A lone proline, set in a loop between a pair of alanines and an aspartate, is the landmark of our site. The target is an SCP2 domain-containing protein from unclassified Oceanospirillaceae, and the binder is a nanobody.

Target sequence: MLDLEDLFQQMQQRFNAQAAENIEAVFQYNLSDQQAFSCEIKDASCSFKSGVHAAPDIVLTLSSDLIVEIIAGQADAMPAFMEGSIVAEGDLTLAPALASLFANANE

Starting nanobody: EVQLQASGGGLVQPGGSLRLSCAASGITIDFYRMSWYRQAPGKQREVVATIFSSGTTYYQDSVEGRFTISRDMAKNTVYLQMNSLKPEDTAVYFCNARRWALGREDYWGQGTQVTVSS

Computed backbone of the complex, before any changes:
């Protein structure tokens, strides 16, 4: 069971503001087994909101287990995308940036 | 030159309907994320609805179920069907075209006024 408030806190803790300096975009996360959420990146900050954003720049569909593993550094987003475990639509050039945006604190 | 020409606004009573049109030239809308935004006096511009090149649609919570974004690729035109209009829908409505590519393209049209009052 995924607690979205806890997930937002973990993602906020791992957020790399330096990597986000020149990014202004909305990442929509559609979780296959739970409520969706969005992450808006602006002014080297991230903010999270449950639900579906009306103008996402990129939409990612994946399981809640997979997003937890990726945020924890236990799985890599790119192999998951290549094998179809993450489906993406929209501005696909934003997908590689996720690794640098949320991969910081333990490495 | 890219132009997005929005039209179809007007004065309507609460509960009424309007259909906005955004005719595009200089681009082919099939390849763009198309959106409608609105701006009420004294407020910041806000997104209303989006249709991706795939045809997938997204809506602001306050309009979902009442507004429908659609497109006619033969006429290179995006529409916003607005039903059950409320006074709080009063705003200037703008259409927007954005495409992901190596260079980000972001185009805005002139707005069309929608006024909902009794």
């Amino acid at each position: 069971m995924l607690d979205l408030e806890d997930l937002f806190q973990q993602m906020q803790q791992r957020f790399n503001a330096q990597a986000a300096e020149n990014i202004e975009a909305v990442f929509q996360y559609n979780l296959s087994d739970q409520q969706a959420f969005s992450c808006e990146i602006k002014d080297a900050s991230c903010s999270f909101k449950s639900g579906v954003h009306a103008a996402p720049d990129i939409v990612l569909t994946l399981s809640s287990d997979l997003i937890v593993e990726i945020i924890a550094g236990q799985a890599d987003a790119m192999p998951a995308f290549m094998e179809g475990s993450i489906v993406a639509e929209g501005d696909l050039t934003l997908a590689p940036a996720l690794a640098s945006l949320f991969a910081n604190a333990n490495e | 030159e890219v132009q997005l020409q929005a039209s179809g606004g007007g004065l309507v009573q609460p509960g009424g309907s309007l259909r906005l049109s955004c005719a595009a030239s200089g681009i082919t809308i099939d390849f763009y994320r198309m959106s409608w935004y609105r701006q009420a006096p004294g407020k910041q511009r806000e997104v209303v609805a989006t249709i991706f090149s795939s045809g997938t649609t997204y809506y602001q919570d306050s309009v979902e179920g009442r507004f429908t974004i659609s497109r006619d690729m033969a006429k290179n035109t995006v529409y916003l069907q607005m039903n059950s209009l409320k006074p709080e829908d009063t705003a200037v409505y703008f259409c927007n075209a954005r495409r992901w590519a190596l260079g980000r393209e972001d185009y805005w049209g002139q707005g069309t006024q929608v006024t909902v009052s009794s």

Every structure here is modeled, so read each effect on binding as a prediction rather than a measurement. Residues are numbered sequentially along each chain, without an antibody scheme. Each mutant is made from the incumbent, the best nanobody so far.

## Mutant 1

Q: Should Phe52Tyr + Tyr58Ile bind worse than the starting nanobody?

A: Yes, it is predicted to bind worse. CDR2 gains a hydroxyl at one position and loses a ring at another, but neither design can be placed reliably on the target, so contacts offer no explanation.

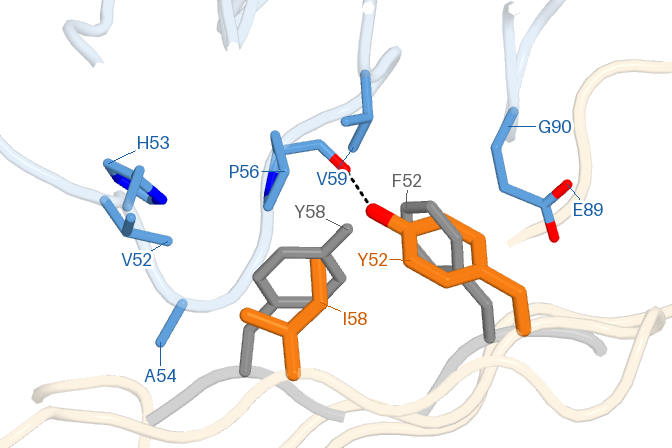
Phe52Tyr + Tyr58Ile, with old side chains gray, new ones orange and target residues, including Pro56, Val59 and Glu89, blue. These views use one predicted model apiece and draw its polar contacts as dashes; some don't hold up in repeat predictions, and the text doesn't count them.

## Mutant 2

Q: Is Arg33His + Thr56Ser + Arg98Leu likely to strengthen binding?

A: No, the prediction is weaker binding. CDR1 and CDR3 each lose an arginine, and CDR2 a methyl group. The lost positive charge may matter, though the docking remains uncertain.

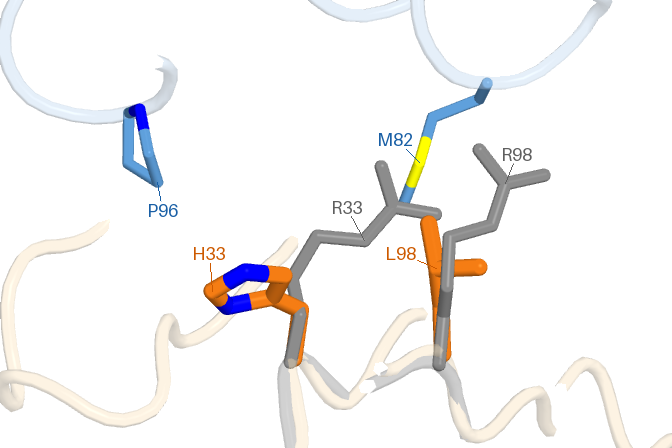
Arg33His + Arg98Leu with target Met82 and Pro96, the old binder laid onto the new pose.

## Mutant 3

Q: Would dropping Arg33Tyr + Tyr59Phe + Arg104Leu mean missing a better binder?

A: No, predicted binding declines. Again CDR1 and CDR3 give up arginines, while CDR2 loses a hydroxyl. We have no trustworthy complex to interpret, and the start remains the incumbent.

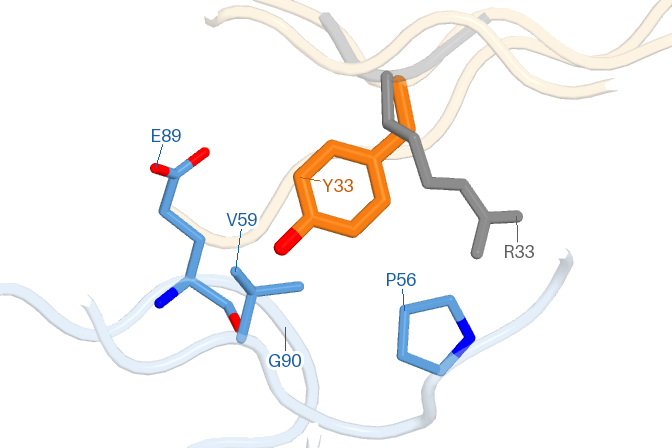
Arg33Tyr with target Pro56, Val59 and Glu89, the old binder laid onto the new pose.

## Mutant 4

Q: Could Thr50Tyr + Trp100His boost binding?

A: Yes, it boosts modeled binding, and we carry both forward. A credible complex now appears. In CDR2, Tyr50 rests against target Pro56. In CDR3, His100 hydrogen-bonds to the backbone of target Asn22, touches Ile23 and Leu94, and bonds to Asp91 through its own backbone. This mutant alone cannot divide the credit.

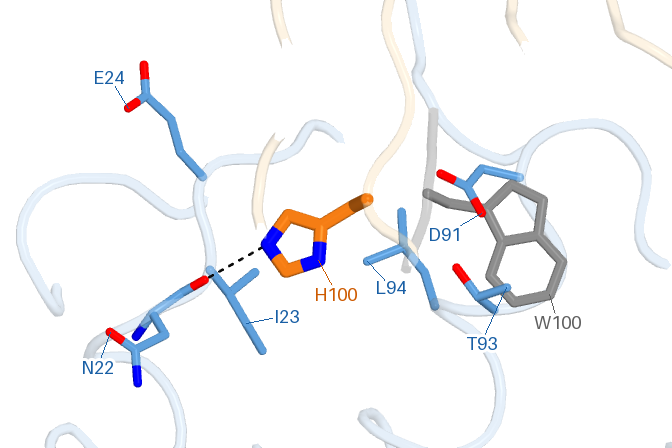
Trp100His with target Asn22, Ile23, Asp91 and Leu94, the old binder laid onto the new pose.

## Mutant 5

Q: Should we expect Tyr50Ile + Arg104Ala to bind worse than the incumbent?

A: Yes, far worse in the prediction. The ring against target Pro56 goes, as does CDR3's salt bridge to target Glu24, and the nanobody no longer docks convincingly. Either loss could be responsible.

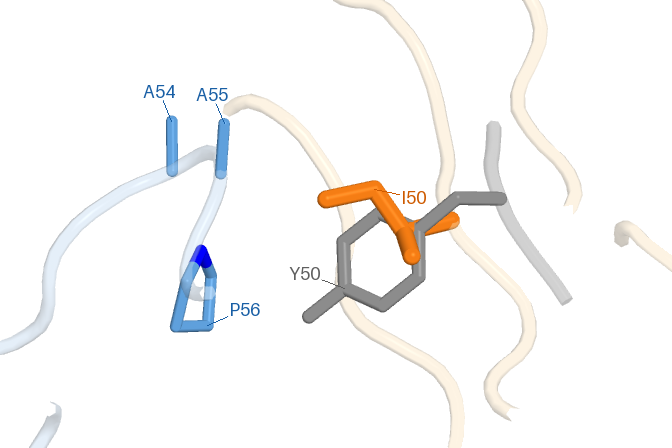
Tyr50Ile with target Ala54, Ala55 and Pro56.

## Mutant 6

Q: Is Phe52Leu likely to tighten binding?

A: No, it is predicted to weaken it greatly. In CDR2, Phe52 lies across target Val59, Glu89 and Gly90, and with leucine the placement becomes uncertain. This incumbent seems to depend on the broad ring.

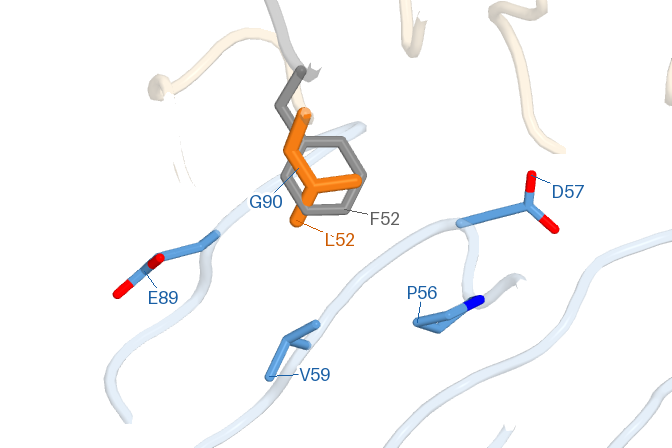
Phe52Leu with target Val59, Glu89 and Gly90.

## Mutant 7

Q: If we set Phe52Gly aside, do we miss a better binder?

A: No, computed binding falls sharply, and no dependable pose remains. Glycine removes the whole side chain that covers target Val59, Glu89 and Gly90, and may also loosen CDR2.

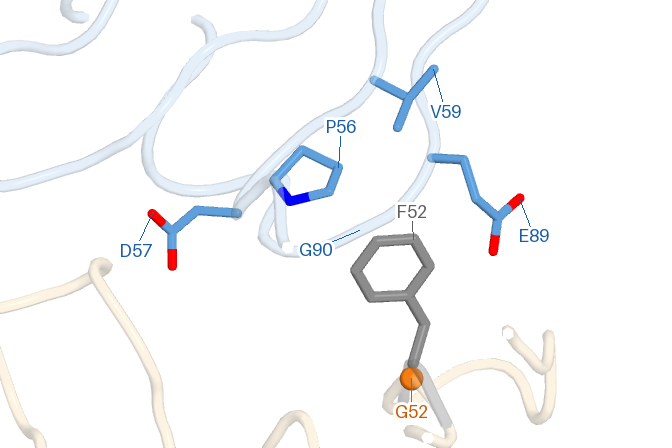
Phe52Gly laid onto the earlier pose, with target Val59, Glu89 and Gly90.

## Mutant 8

Q: Could Tyr50Met + Phe52His + Arg104Thr raise affinity?

A: No, predicted affinity drops steeply. Both CDR2 rings, facing target Pro56 and Val59, are replaced, and the charge that pairs with target Glu24 is removed. The resulting model is too uncertain to assign blame.

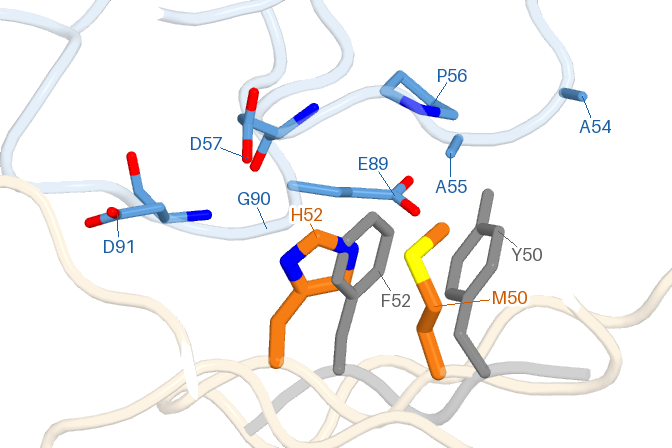
Tyr50Met + Phe52His with target Ala54, Pro56 and Glu89.

## Mutant 9

Q: Should Tyr50Thr bind worse than the incumbent?

A: No, it is predicted to bind better, and it takes over. Thr50 trades packing against target Pro56 for a hydrogen bond to the backbone of Ala54. Binder Phe52 now reaches target Pro56, and binder Tyr58 meets target Val52 and Ala54, as though the smaller residue lets CDR2 settle closer. His100 releases target Asn22, Ile23 and Leu94.

Notice that this restores the original threonine, so Trp100His alone accounts for the gain over the start.

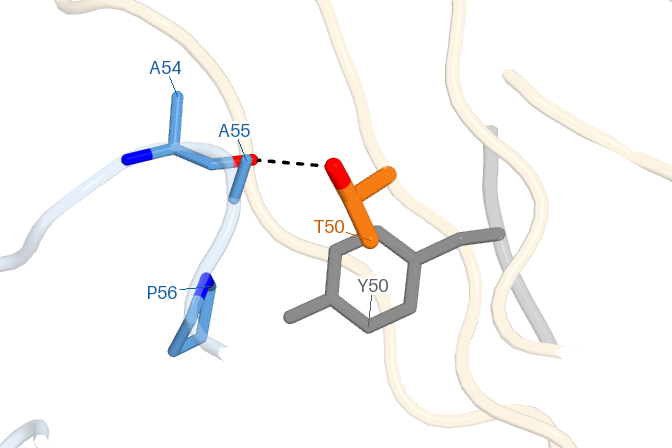
Tyr50Thr with target Ala54, Ala55 and Pro56.

## Mutant 10

Q: Is Arg33Tyr likely to strengthen binding?

A: No, modeled binding is much weaker. Arg33, in CDR1, forms a salt bridge with target Asp57 and a hydrogen bond to the backbone of Ala55. Tyrosine cannot supply that charge, which probably explains why the docking becomes unreliable.

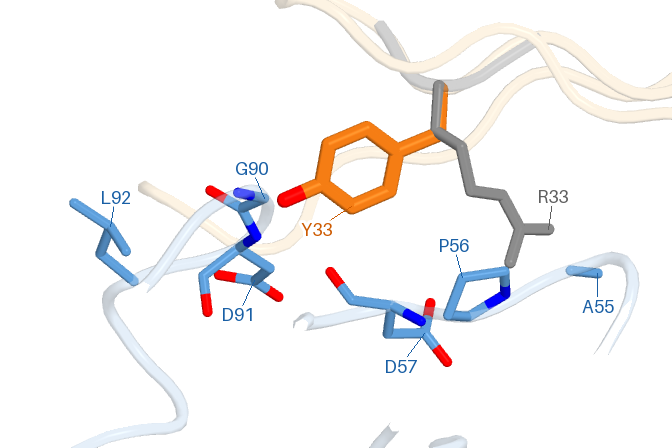
Arg33Tyr laid onto the earlier pose, with target Ala55 and Asp57.

## Mutant 11

Q: Would skipping Phe52Leu on this incumbent mean missing a better binder?

A: Yes, it is predicted to bind far better, so we keep it. Phe52 touches target Pro56, Val59, Glu89 and Gly90, whereas Leu52 here retains just Glu89, so the contacts do not explain the gain. Compare mutant 6, which differs only in having Tyr50: the same substitution has opposite effects depending on its CDR2 neighbor.

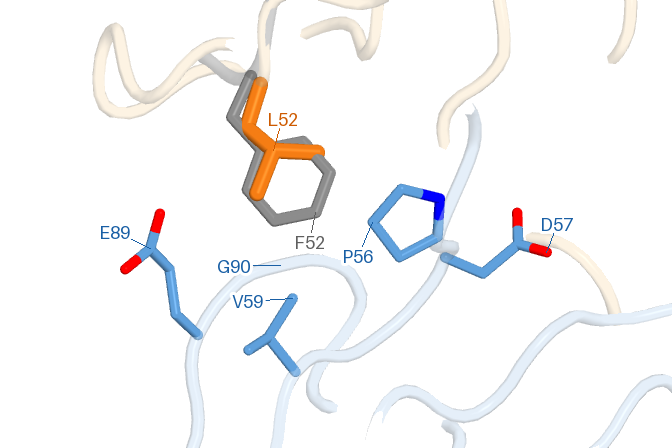
Phe52Leu with target Pro56, Val59, Glu89 and Gly90.

## Mutant 12

Q: Could Ser54Arg + Tyr59Arg boost binding?

A: No, predicted binding stays about level, and the incumbent stands. In CDR2, position 54 exchanges a hydrogen bond to target Glu89 for packing against it, perhaps an even trade. Position 59 only grazes target Ala54 either way, and binder Arg98 loses its packing against target Asp57.

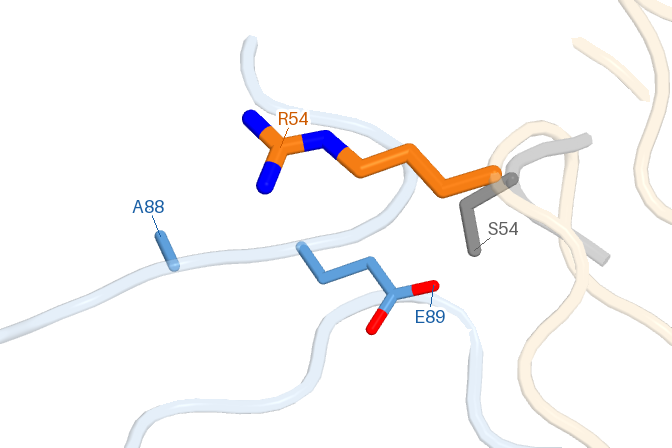
Ser54Arg with target Ala88 and Glu89.

## Mutant 13

Q: Should Ile29Phe + Tyr59Phe + Ala101Gly bind worse than the incumbent?

A: No, we expect it to bind better, and all three go forward. Position 29, in CDR1, makes no lasting contact before or after, and position 59 still just brushes target Ala54. In CDR3, Gly101 keeps the backbone hydrogen bond to target Asp91 but loses alanine's contact with Leu94.

Nearby, binder Arg104 gains a salt bridge to target Asp91 and a hydrogen bond to Thr93, while His100 settles against that aspartate. Binder Arg98 loses its bond to target Glu24's backbone and its packing against Asp57, and binder Leu102 leaves target Ile23. Glycine may let CDR3 rearrange, but its contribution is not isolated.

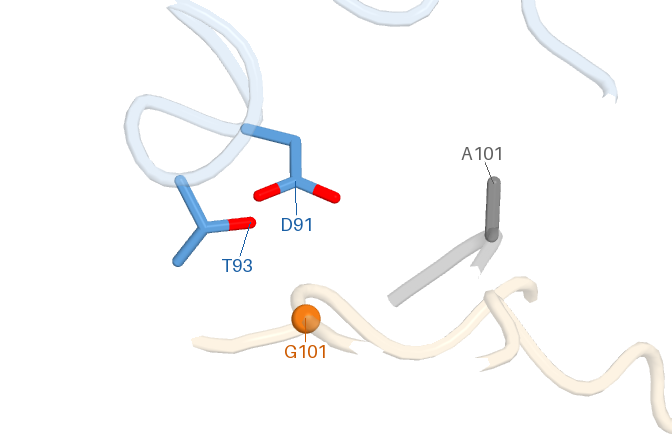
Ala101Gly with target Asp91 and Thr93, the old binder laid onto the new pose.

## Mutant 14

Q: Is Ser53Leu likely to improve binding?

A: No, it weakens computed binding. Ser53, in CDR2, skims target Gly90, while leucine finds no stable partner, although binder His100 now reaches that glycine. A greasy side chain left with nothing to cover may be the cost.

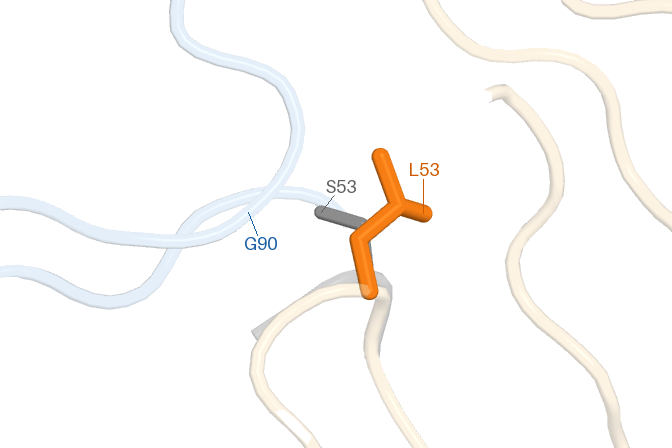
Ser53Leu with target Gly90.

## Mutant 15

Q: If Ser54Lys + Gly101Leu + Arg104His leaves the panel, do we lose a better binder?

A: No, predicted binding declines. Lys54 loses serine's hydrogen bond to target Glu89, and Leu101 loses the backbone bond to target Asp91. His104 gives up target Asp91, Thr93 and Leu94 for a bond to the backbone of Asn22. New His100 contacts with target Gly90 and Asp91 apparently cannot compensate.

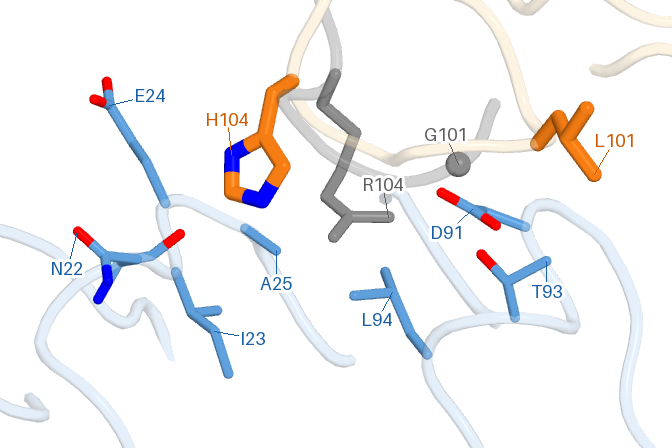
Gly101Leu + Arg104His with target Asn22, Asp91, Thr93 and Leu94.

## Mutant 16

Q: Could Thr50Trp + Tyr58Val increase affinity?

A: No, expected affinity is far lower, with no convincing pose. Tryptophan probably crowds the place where Thr50 meets target Ala54 and Ala55, while valine seems too short to span target Val52, Ala54, Pro56 and Val59 as Tyr58 does. Either could dominate.

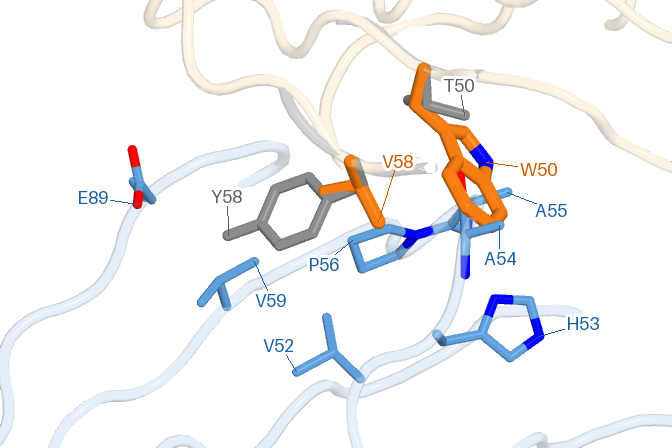
Thr50Trp + Tyr58Val laid onto the earlier pose, with target Val52, Ala54, Ala55 and Pro56.

## Mutant 17

Q: Should Tyr58Trp bind worse than the incumbent?

A: Yes, it is modeled as worse. The larger ring keeps tyrosine's partners and adds target Gln28, and binder Arg104 picks up target Glu24. However, Arg33 loses its packing against target Ala55, Leu52 leaves target Glu89, and Arg104 loses its bond to target Thr93. Extra bulk here may nudge the rest of the interface out of place.

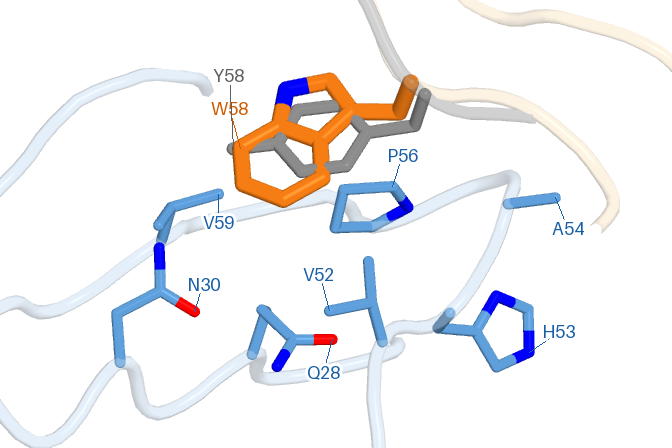
Tyr58Trp with target Gln28, Val52, Ala54, Pro56 and Val59.

## Mutant 18

Q: Is Ser54Asp + Tyr58Phe + His100Arg likely to strengthen binding?

A: No, the prediction is much weaker binding. Phe58 and Arg100 keep their predecessors' partners, but Asp54 puts a negative charge beside target Glu89, where serine offers a hydrogen bond. Binder Leu52 and Thr56 also lose hold of that glutamate. Repulsion is the likeliest cause, though it is not tested alone.

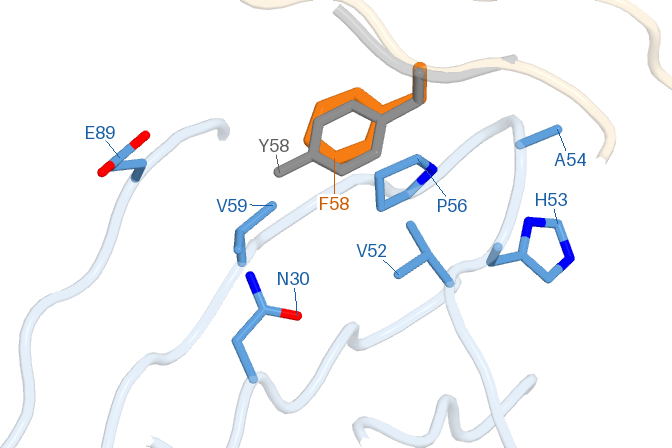
Tyr58Phe with target Val52, Ala54, Pro56 and Val59.

## What the target wants

The best design is mutant 13, predicted to bind far better than the start. Altogether it carries Ile29Phe + Phe52Leu + Tyr59Phe + Trp100His + Ala101Gly.

Final nanobody: EVQLQASGGGLVQPGGSLRLSCAASGITFDFYRMSWYRQAPGKQREVVATILSSGTTYFQDSVEGRFTISRDMAKNTVYLQMNSLKPEDTAVYFCNARRHGLGREDYWGQGTQVTVSS

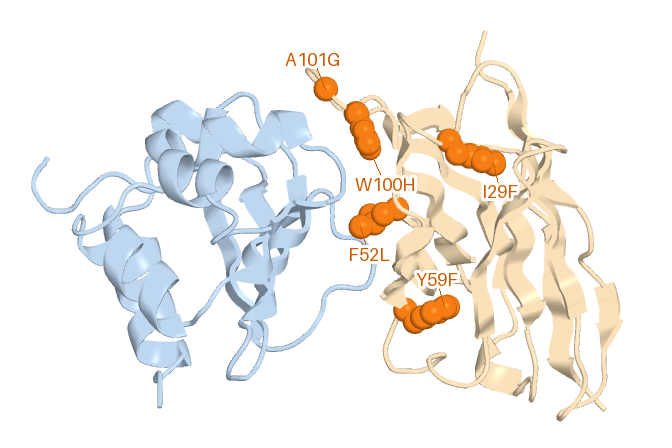
The final complex, with the target pale blue, the binder pale orange and side chains that differ from the start as orange spheres.

The predictions favor a binder that answers the target's acidic residues. Binder Arg33 and Arg98 pair with target Asp57, binder Arg104 pairs with target Asp91, and binder Ser54 and Thr56 hydrogen-bond to target Glu89. Beside Asp91, the models prefer histidine to tryptophan at binder position 100 and accommodate glycine at 101.

Around target Pro56, they favor fit over bulk: a small hydrogen-bonding threonine at binder position 50, leucine at 52 provided that threonine is present, and tyrosine at 58 lying across the nonpolar patch. Framework Val47 adds cover over target Ala54 and Ala55.

They argue against replacing Arg33 with tyrosine, putting leucine at 53 or enlarging the ring at 58. Less certainly, since the evidence comes from combined substitutions, they also argue against removing Arg104 or placing an acid at binder position 54, next to target Glu89.